Biochemist: The target is the cupin domain-containing protein WbuC, a cupin fold metalloprotein from Pseudomonadota, and the binder is a nanobody. Numbers count along each chain as shown.

Target sequence: MRVIEASELAELSARAAQLPRRRLNLNLHGEPADPVQRMVIAFEPDTYIRAHRHPAQFETFILLQGRCSLLTFAEDGAVERRIELADDATRVVEIPAGTWHSLVSGAPGTQVVEVKPGPYQPTTEADFAAWAPPEGHAAAAACRDWIRGCRIGERFNFQG

Starting binder sequence: QVQLQESGGGLVQAGGSLRLSCAASGRTSDIETMGWFRQAPGKEREFVAAIILKAGLTNYADSVKGRFTISRDNAKNTVYLQMNSLKPEDTAVYYCAAAVGGYEVYEYDYWGQGTQVTVSS

Structure prediction before any mutation:
């Protein structure tokens, strides 16, 4: 039995805020080969999560604290769904395998629990959205800010 | 908090071999994944290989499978890339990368400065 204390969760967010990518996972599964992957993801409002998909894995997101937005996209990058996760609103969302998606934090110290089938499957270059700038690109912050405010049907114009 | 130092690059004839090393220093106990990327002139940086340090699980780009091998020495906080059967298209700057708390191949927190590999025909 593993118990995650409130102090451990607080440390997770404090640590995430000090990392270059402004995010950190606490893995509950013991090994990458575990048939069920379960983790707490801490991320900050300025964290950029590049739009991506998992071809063979569904993902369940459960808001643990704070608030965030989950967005799904069509193949061409148009926003299909925007789900707001907050304590007094939606707390649980599940996306099917192959869904293009991203998340953006709405509050410092935001944490979600993610559950997906194992074993660990790395995200390859083909499974990052071509319309979304890579991490570290000059356009990444603009893309993150667009994700925060975008509406159904809108597209990010990466090429200018 | 984490510094990565690559070594072992150089000039080699096609068909030859090189072994790259990447030594991690600083707060290395938090590193869960290390990997290698490369960037040829005028091209985007591309994934080469990664290893999950605790489990020893490896991943390779299709273009290097069967020719390159990533390995680790956890006692020395070092990963290696053994590059065999080198081709001129393997010419690039090779970068070491490290990630804290993630297994994702393309999302890394720390990067080295790179080491040049040149494969002559």
């Amino acid at each position: 039995m593993r118990v995650i204390e409130a102090s451990e969760l607080a440390e997770l967010s404090a640590r995430a805020a000090q990392l270059p990518r402004r995010r950190l996972n606490l893995n509950l599964h013991g090994e990458p080969a575990d048939p069920v992957q379960r983790m707490v993801i801490a991320f900050e409002p300025d964290t950029y999560i590049r739009a991506h998909r998992h071809p063979a894995q569904f993902e369940t997101f459960i808001l643990l604290q704070g608030r965030c937005s989950l967005l799904t996209f069509a193949e061409d990058g148009a926003v299909e769904r925007r789900i707001e996760l907050a304590d007094d609103a939606t707390r649980v969302v599940e996306i099917p395998a192959g869904t293009w998606h991203s998340l953006v934090s709405g509050a410092p110290g935001t944490q979600v629990v993610e559950v997906k089938p194992g074993p660990y499957q790395p995200t390859t270059e083909a499974d990052f959205a071509a319309w979304a700038p890579p991490e570290g690109h000059a356009a990444a912050a603009a893309c993150r800010d667009w994700i925060r405010g975008c509406r159904i049907g809108e597209r990010f114009n990466f090429q200018g | 908090q984490v510094q990565l130092q690559e070594s072992g690059g150089g000039l080699v004839q096609a068909g030859g071999s090189l072994r790259l090393s990447c030594a991690a220093s600083g707060r290395t106990s938090d590193i869960e994944t290390m990997g290698w990327f490369r960037q040829a002139p005028g091209k985007e940086r591309e994934f080469v290989a990664a290893i999950i340090l605790k489990a020893g699980l490896t991943n390779y780009a299709d273009s290097v499978k069967g020719r390159f091998t990533i390995s680790r020495d956890n006692a020395k906080n070092t990963v290696y890339l053994q590059m065999n059967s080198l081709k001129p298209e393997d010419t690039a700057v090779y970068y070491c990368a490290a990630a804290v708390g993630g297994y994702e191949v393309y999302e890394y927190d720390y990067w080295g400065q790179g080491t040049q590999v040149t494969v002559s025909s």

Every structure and every outcome we discuss is a computer prediction, not a laboratory measurement. The first trial makes two swaps in the binder's CDR3: Y to P at position 103 and Y to F at position 110. What did the two tyrosines touch?

Structural biologist: That can't be said, because the starting design has no reliable modelled pose on the target. The pair is computed to be unfavorable, and the start remains the running best. No trustworthy pose appears afterwards either. Y103P removes an aromatic ring and Y110F only a hydroxyl, so lost ring or polar contacts may matter, but the trial can't separate the two.

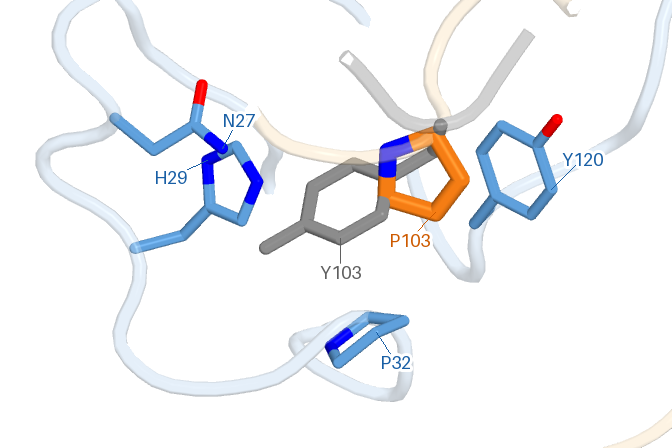
Close-up of Y103P, with the old side chain gray, the new one orange and the target's N27, H29, P32 and Y120 blue. In every panel, a dashed line is a polar contact in that particular model; the text follows the consensus of the predictions, so the two can differ.

Biochemist: Next, V to L at position 100, also in CDR3. The old contacts are equally unclear. Does a slightly larger greasy side chain help?

Structural biologist: It ranks lower than the running best, so V100 stays. The pose remains unresolved. Since both residues are hydrophobic, the extra size of leucine is the likelier problem, though no contact confirms it.

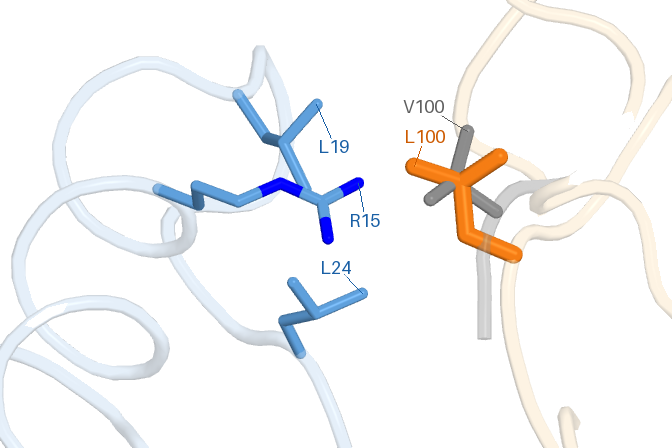
Close-up of V100L, with the target's R15, L19 and L24 drawn.

Biochemist: Now a pair in two loops: D to T at position 30 in CDR1, and L to E at position 57 in CDR2. One swap removes a negative charge and the other adds one. Neither old residue has a contact we can trust.

Structural biologist: Together they are predicted to be deleterious, and neither is kept. With no dependable pose before or after, the contacts can't say which swap does the harm. Losing the acid at 30 and burying a charge at 57 are both plausible causes.

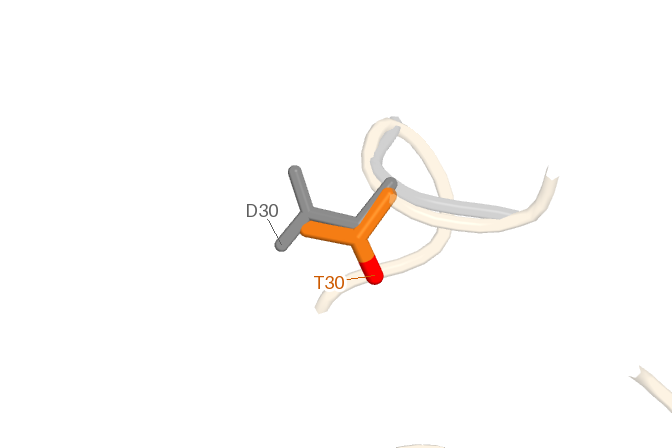
Close-up of D30T, with the old binder laid onto the new pose and no target residue close enough to be drawn.

Biochemist: Back in CDR3, Y to K at position 106 replaces an aromatic ring with a flexible positive charge. Again, the tyrosine's partners are unknown. How does it fare?

Structural biologist: Predicted affinity decreases, so Y106 stays in the running best. The lysine has no settled pose. The swap gives up aromatic surface, which may be what costs it, but that rests on the chemistry alone.

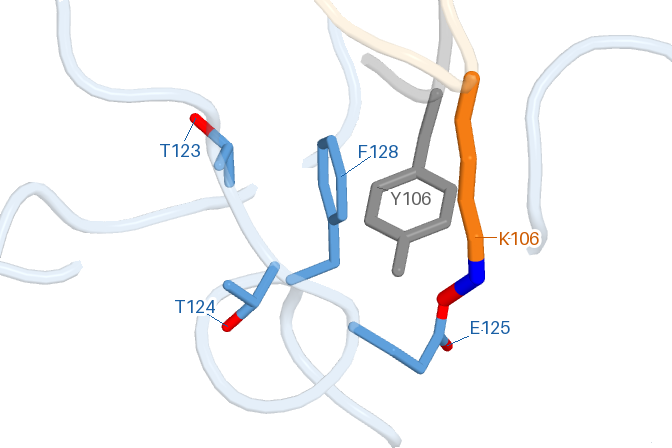
Close-up of Y106K, with the target's T123, T124, E125 and F128 drawn.

Biochemist: Position 30 comes up again, this time D to N, along with G to P at position 101 in CDR3. Asparagine keeps the size of aspartate but drops its charge, and proline stiffens the loop. There are still no old contacts to go by.

Structural biologist: This pair is expected to reduce affinity, and the running best is unchanged. No clear pose emerges. Lost charge at 30 or lost flexibility at 101 could each explain it, and the trial doesn't tell them apart.

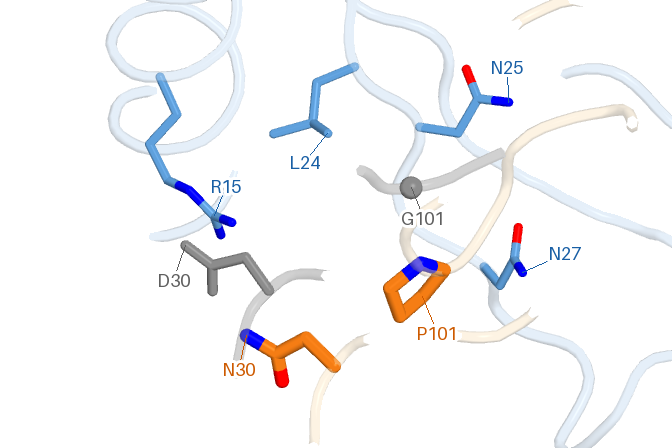
Close-up of G101P and D30N, with the target's R15, L24, N25 and N27 drawn.

Biochemist: The next pair is I to F at position 52 in CDR2 and Y to M at position 110 in CDR3. An aromatic ring arrives at one site and leaves the other, with the old contacts still unresolved.

Structural biologist: The double swap ranks lower and is dropped. The interface stays undefined. Phenylalanine may be too bulky at 52, or the ring may be missed at 110; the result fits either.

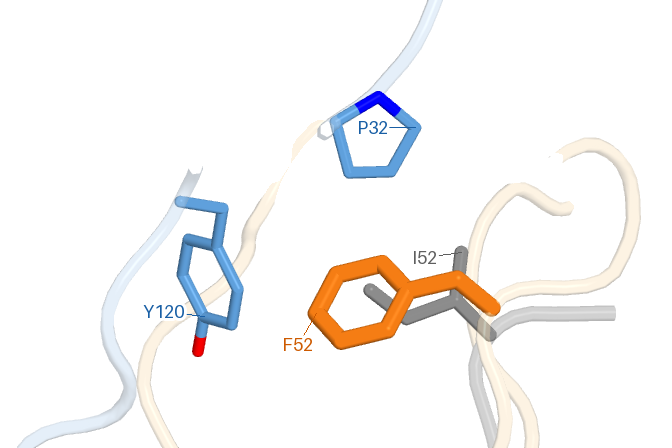
Close-up of I52F, with the target's P32 and Y120 drawn.

Biochemist: Then a single swap in CDR1, D to E at position 30. The charge stays and the side chain grows by one carbon. D30 had no dependable contact. Does the extra length matter?

Structural biologist: This one is computed to be favorable, and it becomes the running best. The model now settles into a confident pose in which the binder's E30 forms a salt bridge with the target's R15. The likely reason is that glutamate offers the negative charge with enough reach to meet that arginine.

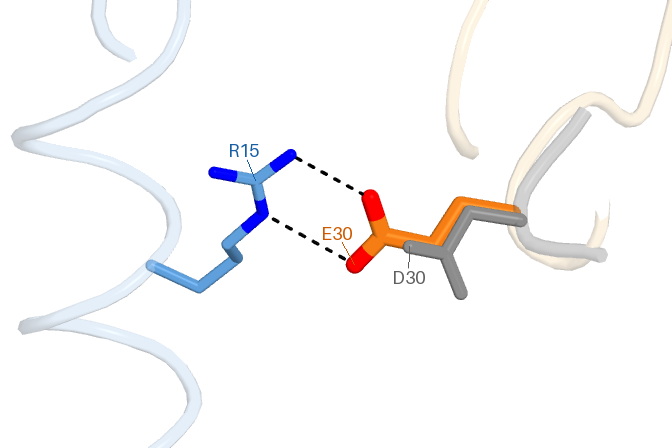
Close-up of D30E, with the target's R15 drawn.

Biochemist: The following trial replaces that glutamate, E to P at position 30. What happens when the partner of R15 goes?

Structural biologist: Predicted affinity drops by a large margin, so E30 is retained. The confident pose disappears as well. Proline has no charge to offer R15, which probably accounts for much of the loss.

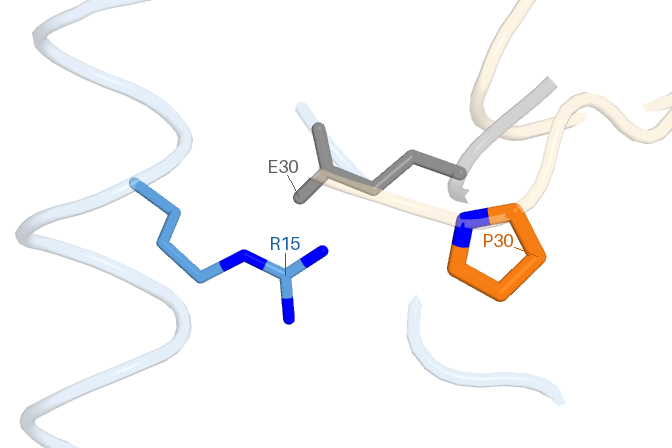
Close-up of E30P, with the target's R15 drawn.

Biochemist: Two conservative CDR3 swaps come next: V to L at position 105 and D to E at position 109. In the running best, V105 rests against the target's P122, while D109 sits against P20 and R21 and makes a salt bridge with R21.

Structural biologist: Conservative or not, the pair is predicted to be strongly deleterious, and both originals stay. No reliable pose survives. Each swap adds length at a site already in contact, so crowding is a fair guess, but the blame can't be divided between them.

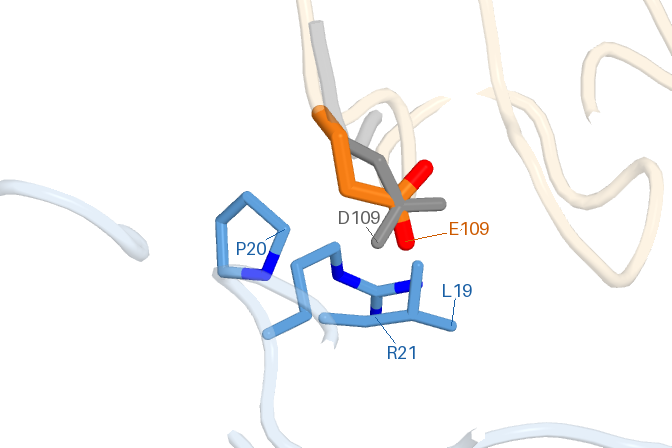
Close-up of D109E, with the target's L19, P20 and R21 drawn.

Biochemist: Another CDR3 pair: E to D at position 104 and V to P at position 105. E104 hydrogen-bonds to the target's T123, and its backbone does the same to Y120. V105 still touches P122.

Structural biologist: The pair is expected to enhance affinity, and both swaps join the running best. D104 keeps the hydrogen bond to T123, though the backbone one to Y120 is gone, and P105 keeps the contact with P122. A shorter acid and a compact nonpolar residue seem to suit these sites, but which swap brings the gain is unknown.

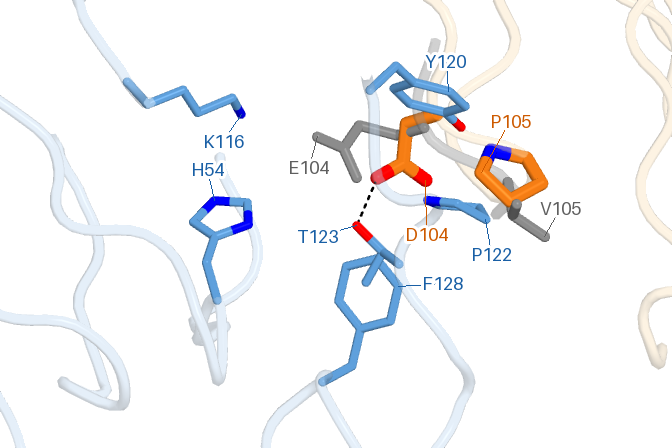
Close-up of E104D and V105P, with the target's H54, K116, Y120, P122, T123 and F128 drawn.

Biochemist: Next, A to E at position 99 and E to W at position 107, both in CDR3. A99 only grazes the target's R21. E107 makes salt bridges with R21 and R23 but also lies near the like-charged E135.

Structural biologist: These swaps rank far lower, and neither is carried forward. The confident pose is lost. Tryptophan can't replace the charge that E107 offers two arginines, which probably hurts, though the new glutamate at 99 may contribute.

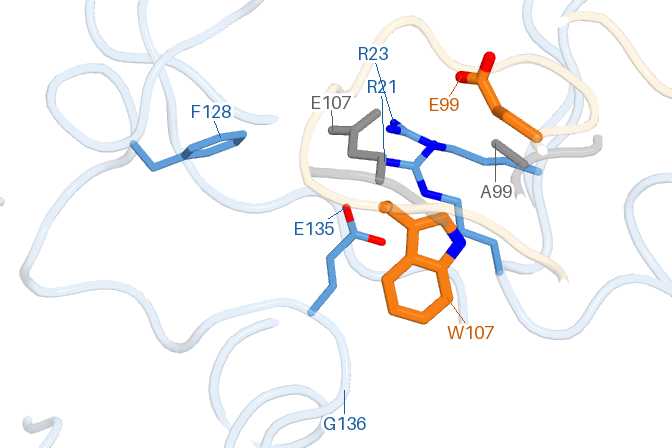
Close-up of E107W and A99E, with the target's R21, R23, F128, E135 and G136 drawn.

Biochemist: In CDR2, L to F at position 57. The leucine has only slight contact with the target's P32 and Y120. Does an aromatic ring use the space better?

Structural biologist: It is predicted to be neutral, so the running best keeps L57. F57 does lie against Y120 and P122, and the backbone of Y108 gains a hydrogen bond to R21. Meanwhile R27 loses its contact with R15, and D109 its hydrogen bond to the backbone of R21. Gains and losses may simply offset each other.

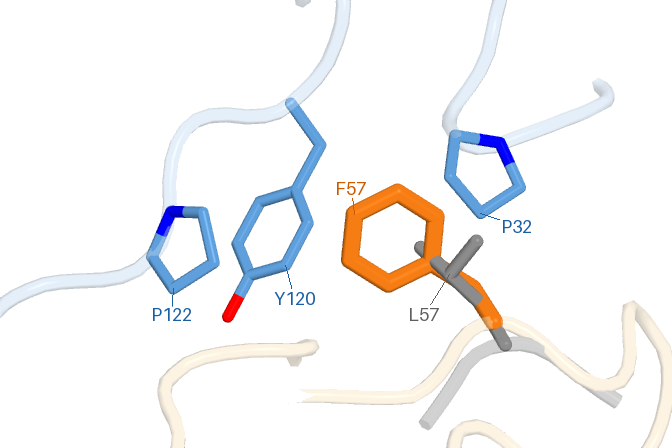
Close-up of L57F, with the target's P32, Y120 and P122 drawn.

Biochemist: Now P to F at position 105, at the proline that touches P122. Would a large ring there add contact?

Structural biologist: It adds contact, yet predicted affinity decreases and P105 stays. F105 reaches Y120 as well as P122, and its backbone hydrogen-bonds to Y120. Elsewhere, Y103 meets N27 and D104 gains a salt bridge with R21, but D109 loses its own with R21 and Y106 leaves E125. The larger ring may disturb its neighbors more than it helps.

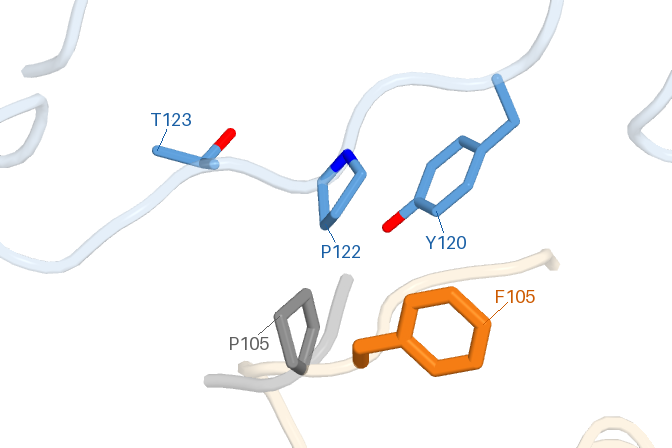
Close-up of P105F, with the target's Y120, P122 and T123 drawn.

Biochemist: Then Y to G at position 108 in CDR3. The tyrosine has only marginal contact with the target's R21 and E135, and glycine removes the whole side chain.

Structural biologist: Predicted affinity increases by a large margin, and G108 enters the running best. The contacts don't explain the size of that gain: G108 only grazes R21, and the salt bridges from E107 to R23 and from D109 to R21 are lost. One possible benefit is that E107 no longer sits near E135, a like charge. The bulky tyrosine was doing little there in any case.

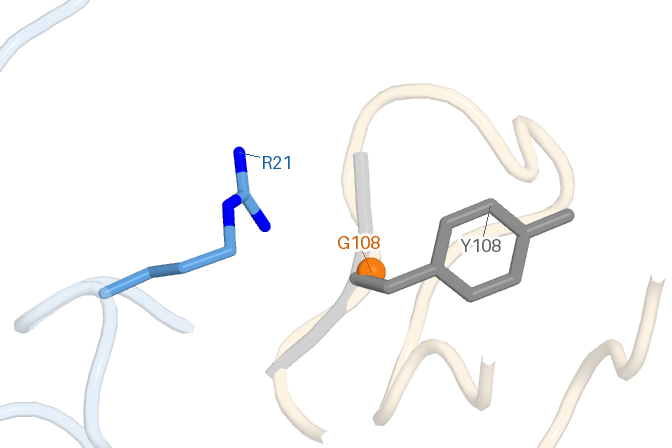
Close-up of Y108G, with the target's R21 drawn.

Biochemist: L to F at position 57 returns on this new background, where L57 rests against P32. Is the answer different now?

Structural biologist: No, the swap again makes no real difference by prediction, and L57 stays. F57 touches P32, Y120 and P122, and Q1 gains a hydrogen bond to R15, but Y106 loses its contact with T123. More aromatic surface at 57 doesn't appear to be worth more here.

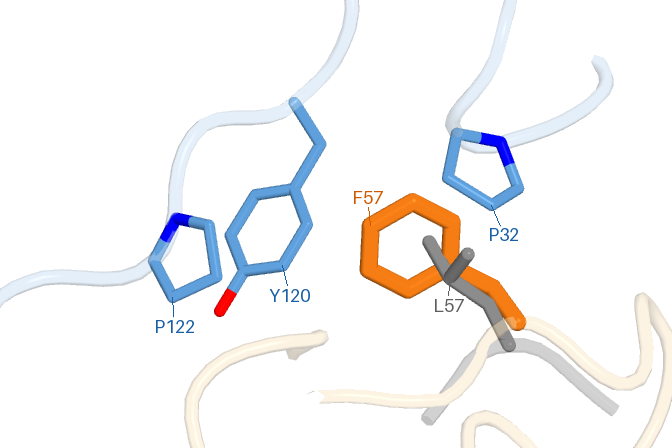
Close-up of L57F on the later background, with the target's P32, Y120 and P122 drawn.

Biochemist: So which design is the overall best?

Structural biologist: The one from the Y108G trial, ranked far above the start. It carries D30E, E104D, V105P and Y108G.

Final binder sequence: QVQLQESGGGLVQAGGSLRLSCAASGRTSEIETMGWFRQAPGKEREFVAAIILKAGLTNYADSVKGRFTISRDNAKNTVYLQMNSLKPEDTAVYYCAAAVGGYDPYEGDYWGQGTQVTVSS

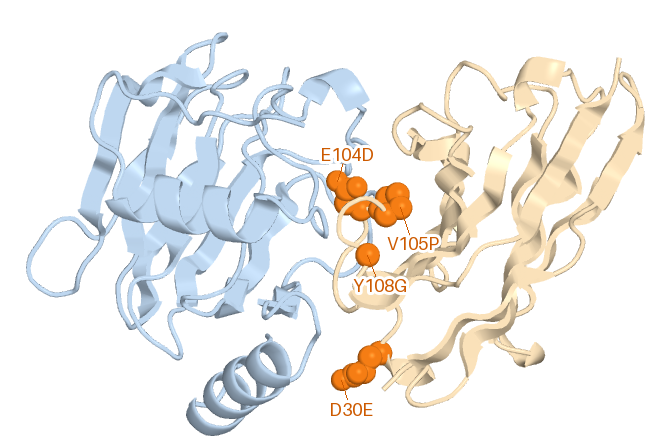
The whole final complex, with the target pale blue, the binder pale orange and the side chains that differ from the start shown as orange spheres.

Biochemist: What does this target want from a binder?

Structural biologist: The predictions favor acids facing its arginines. Position 30 wants glutamate for R15; proline fails there, and aspartate ranks lower. In CDR3, E107 and D109 both engage R21, and D104 hydrogen-bonds to T123. Replacing E107 or D109 did badly, though always alongside another swap.

The predictions also favor modest nonpolar side chains against the target's nonpolar patches: V100 on L19, I52 on P32 and Y120, L57 on P32, and P105 in the loop near P122. Leucine at 100 and phenylalanine at 105 both rank lower, while phenylalanine at 57 changes nothing.

Tyrosines serve at 103, near H29, P32 and Y120; at 106, near T123, E125 and F128; and at 110, against P20. Lysine at 106 ranks lower, while the evidence at 103 and 110 comes only from paired swaps. At 108, the predictions strongly favor glycine over tyrosine, for reasons the contacts leave open.

What to avoid, then, is losing the acid at 30, adding bulk at 100 or 105, and judging a swap by its contact count alone.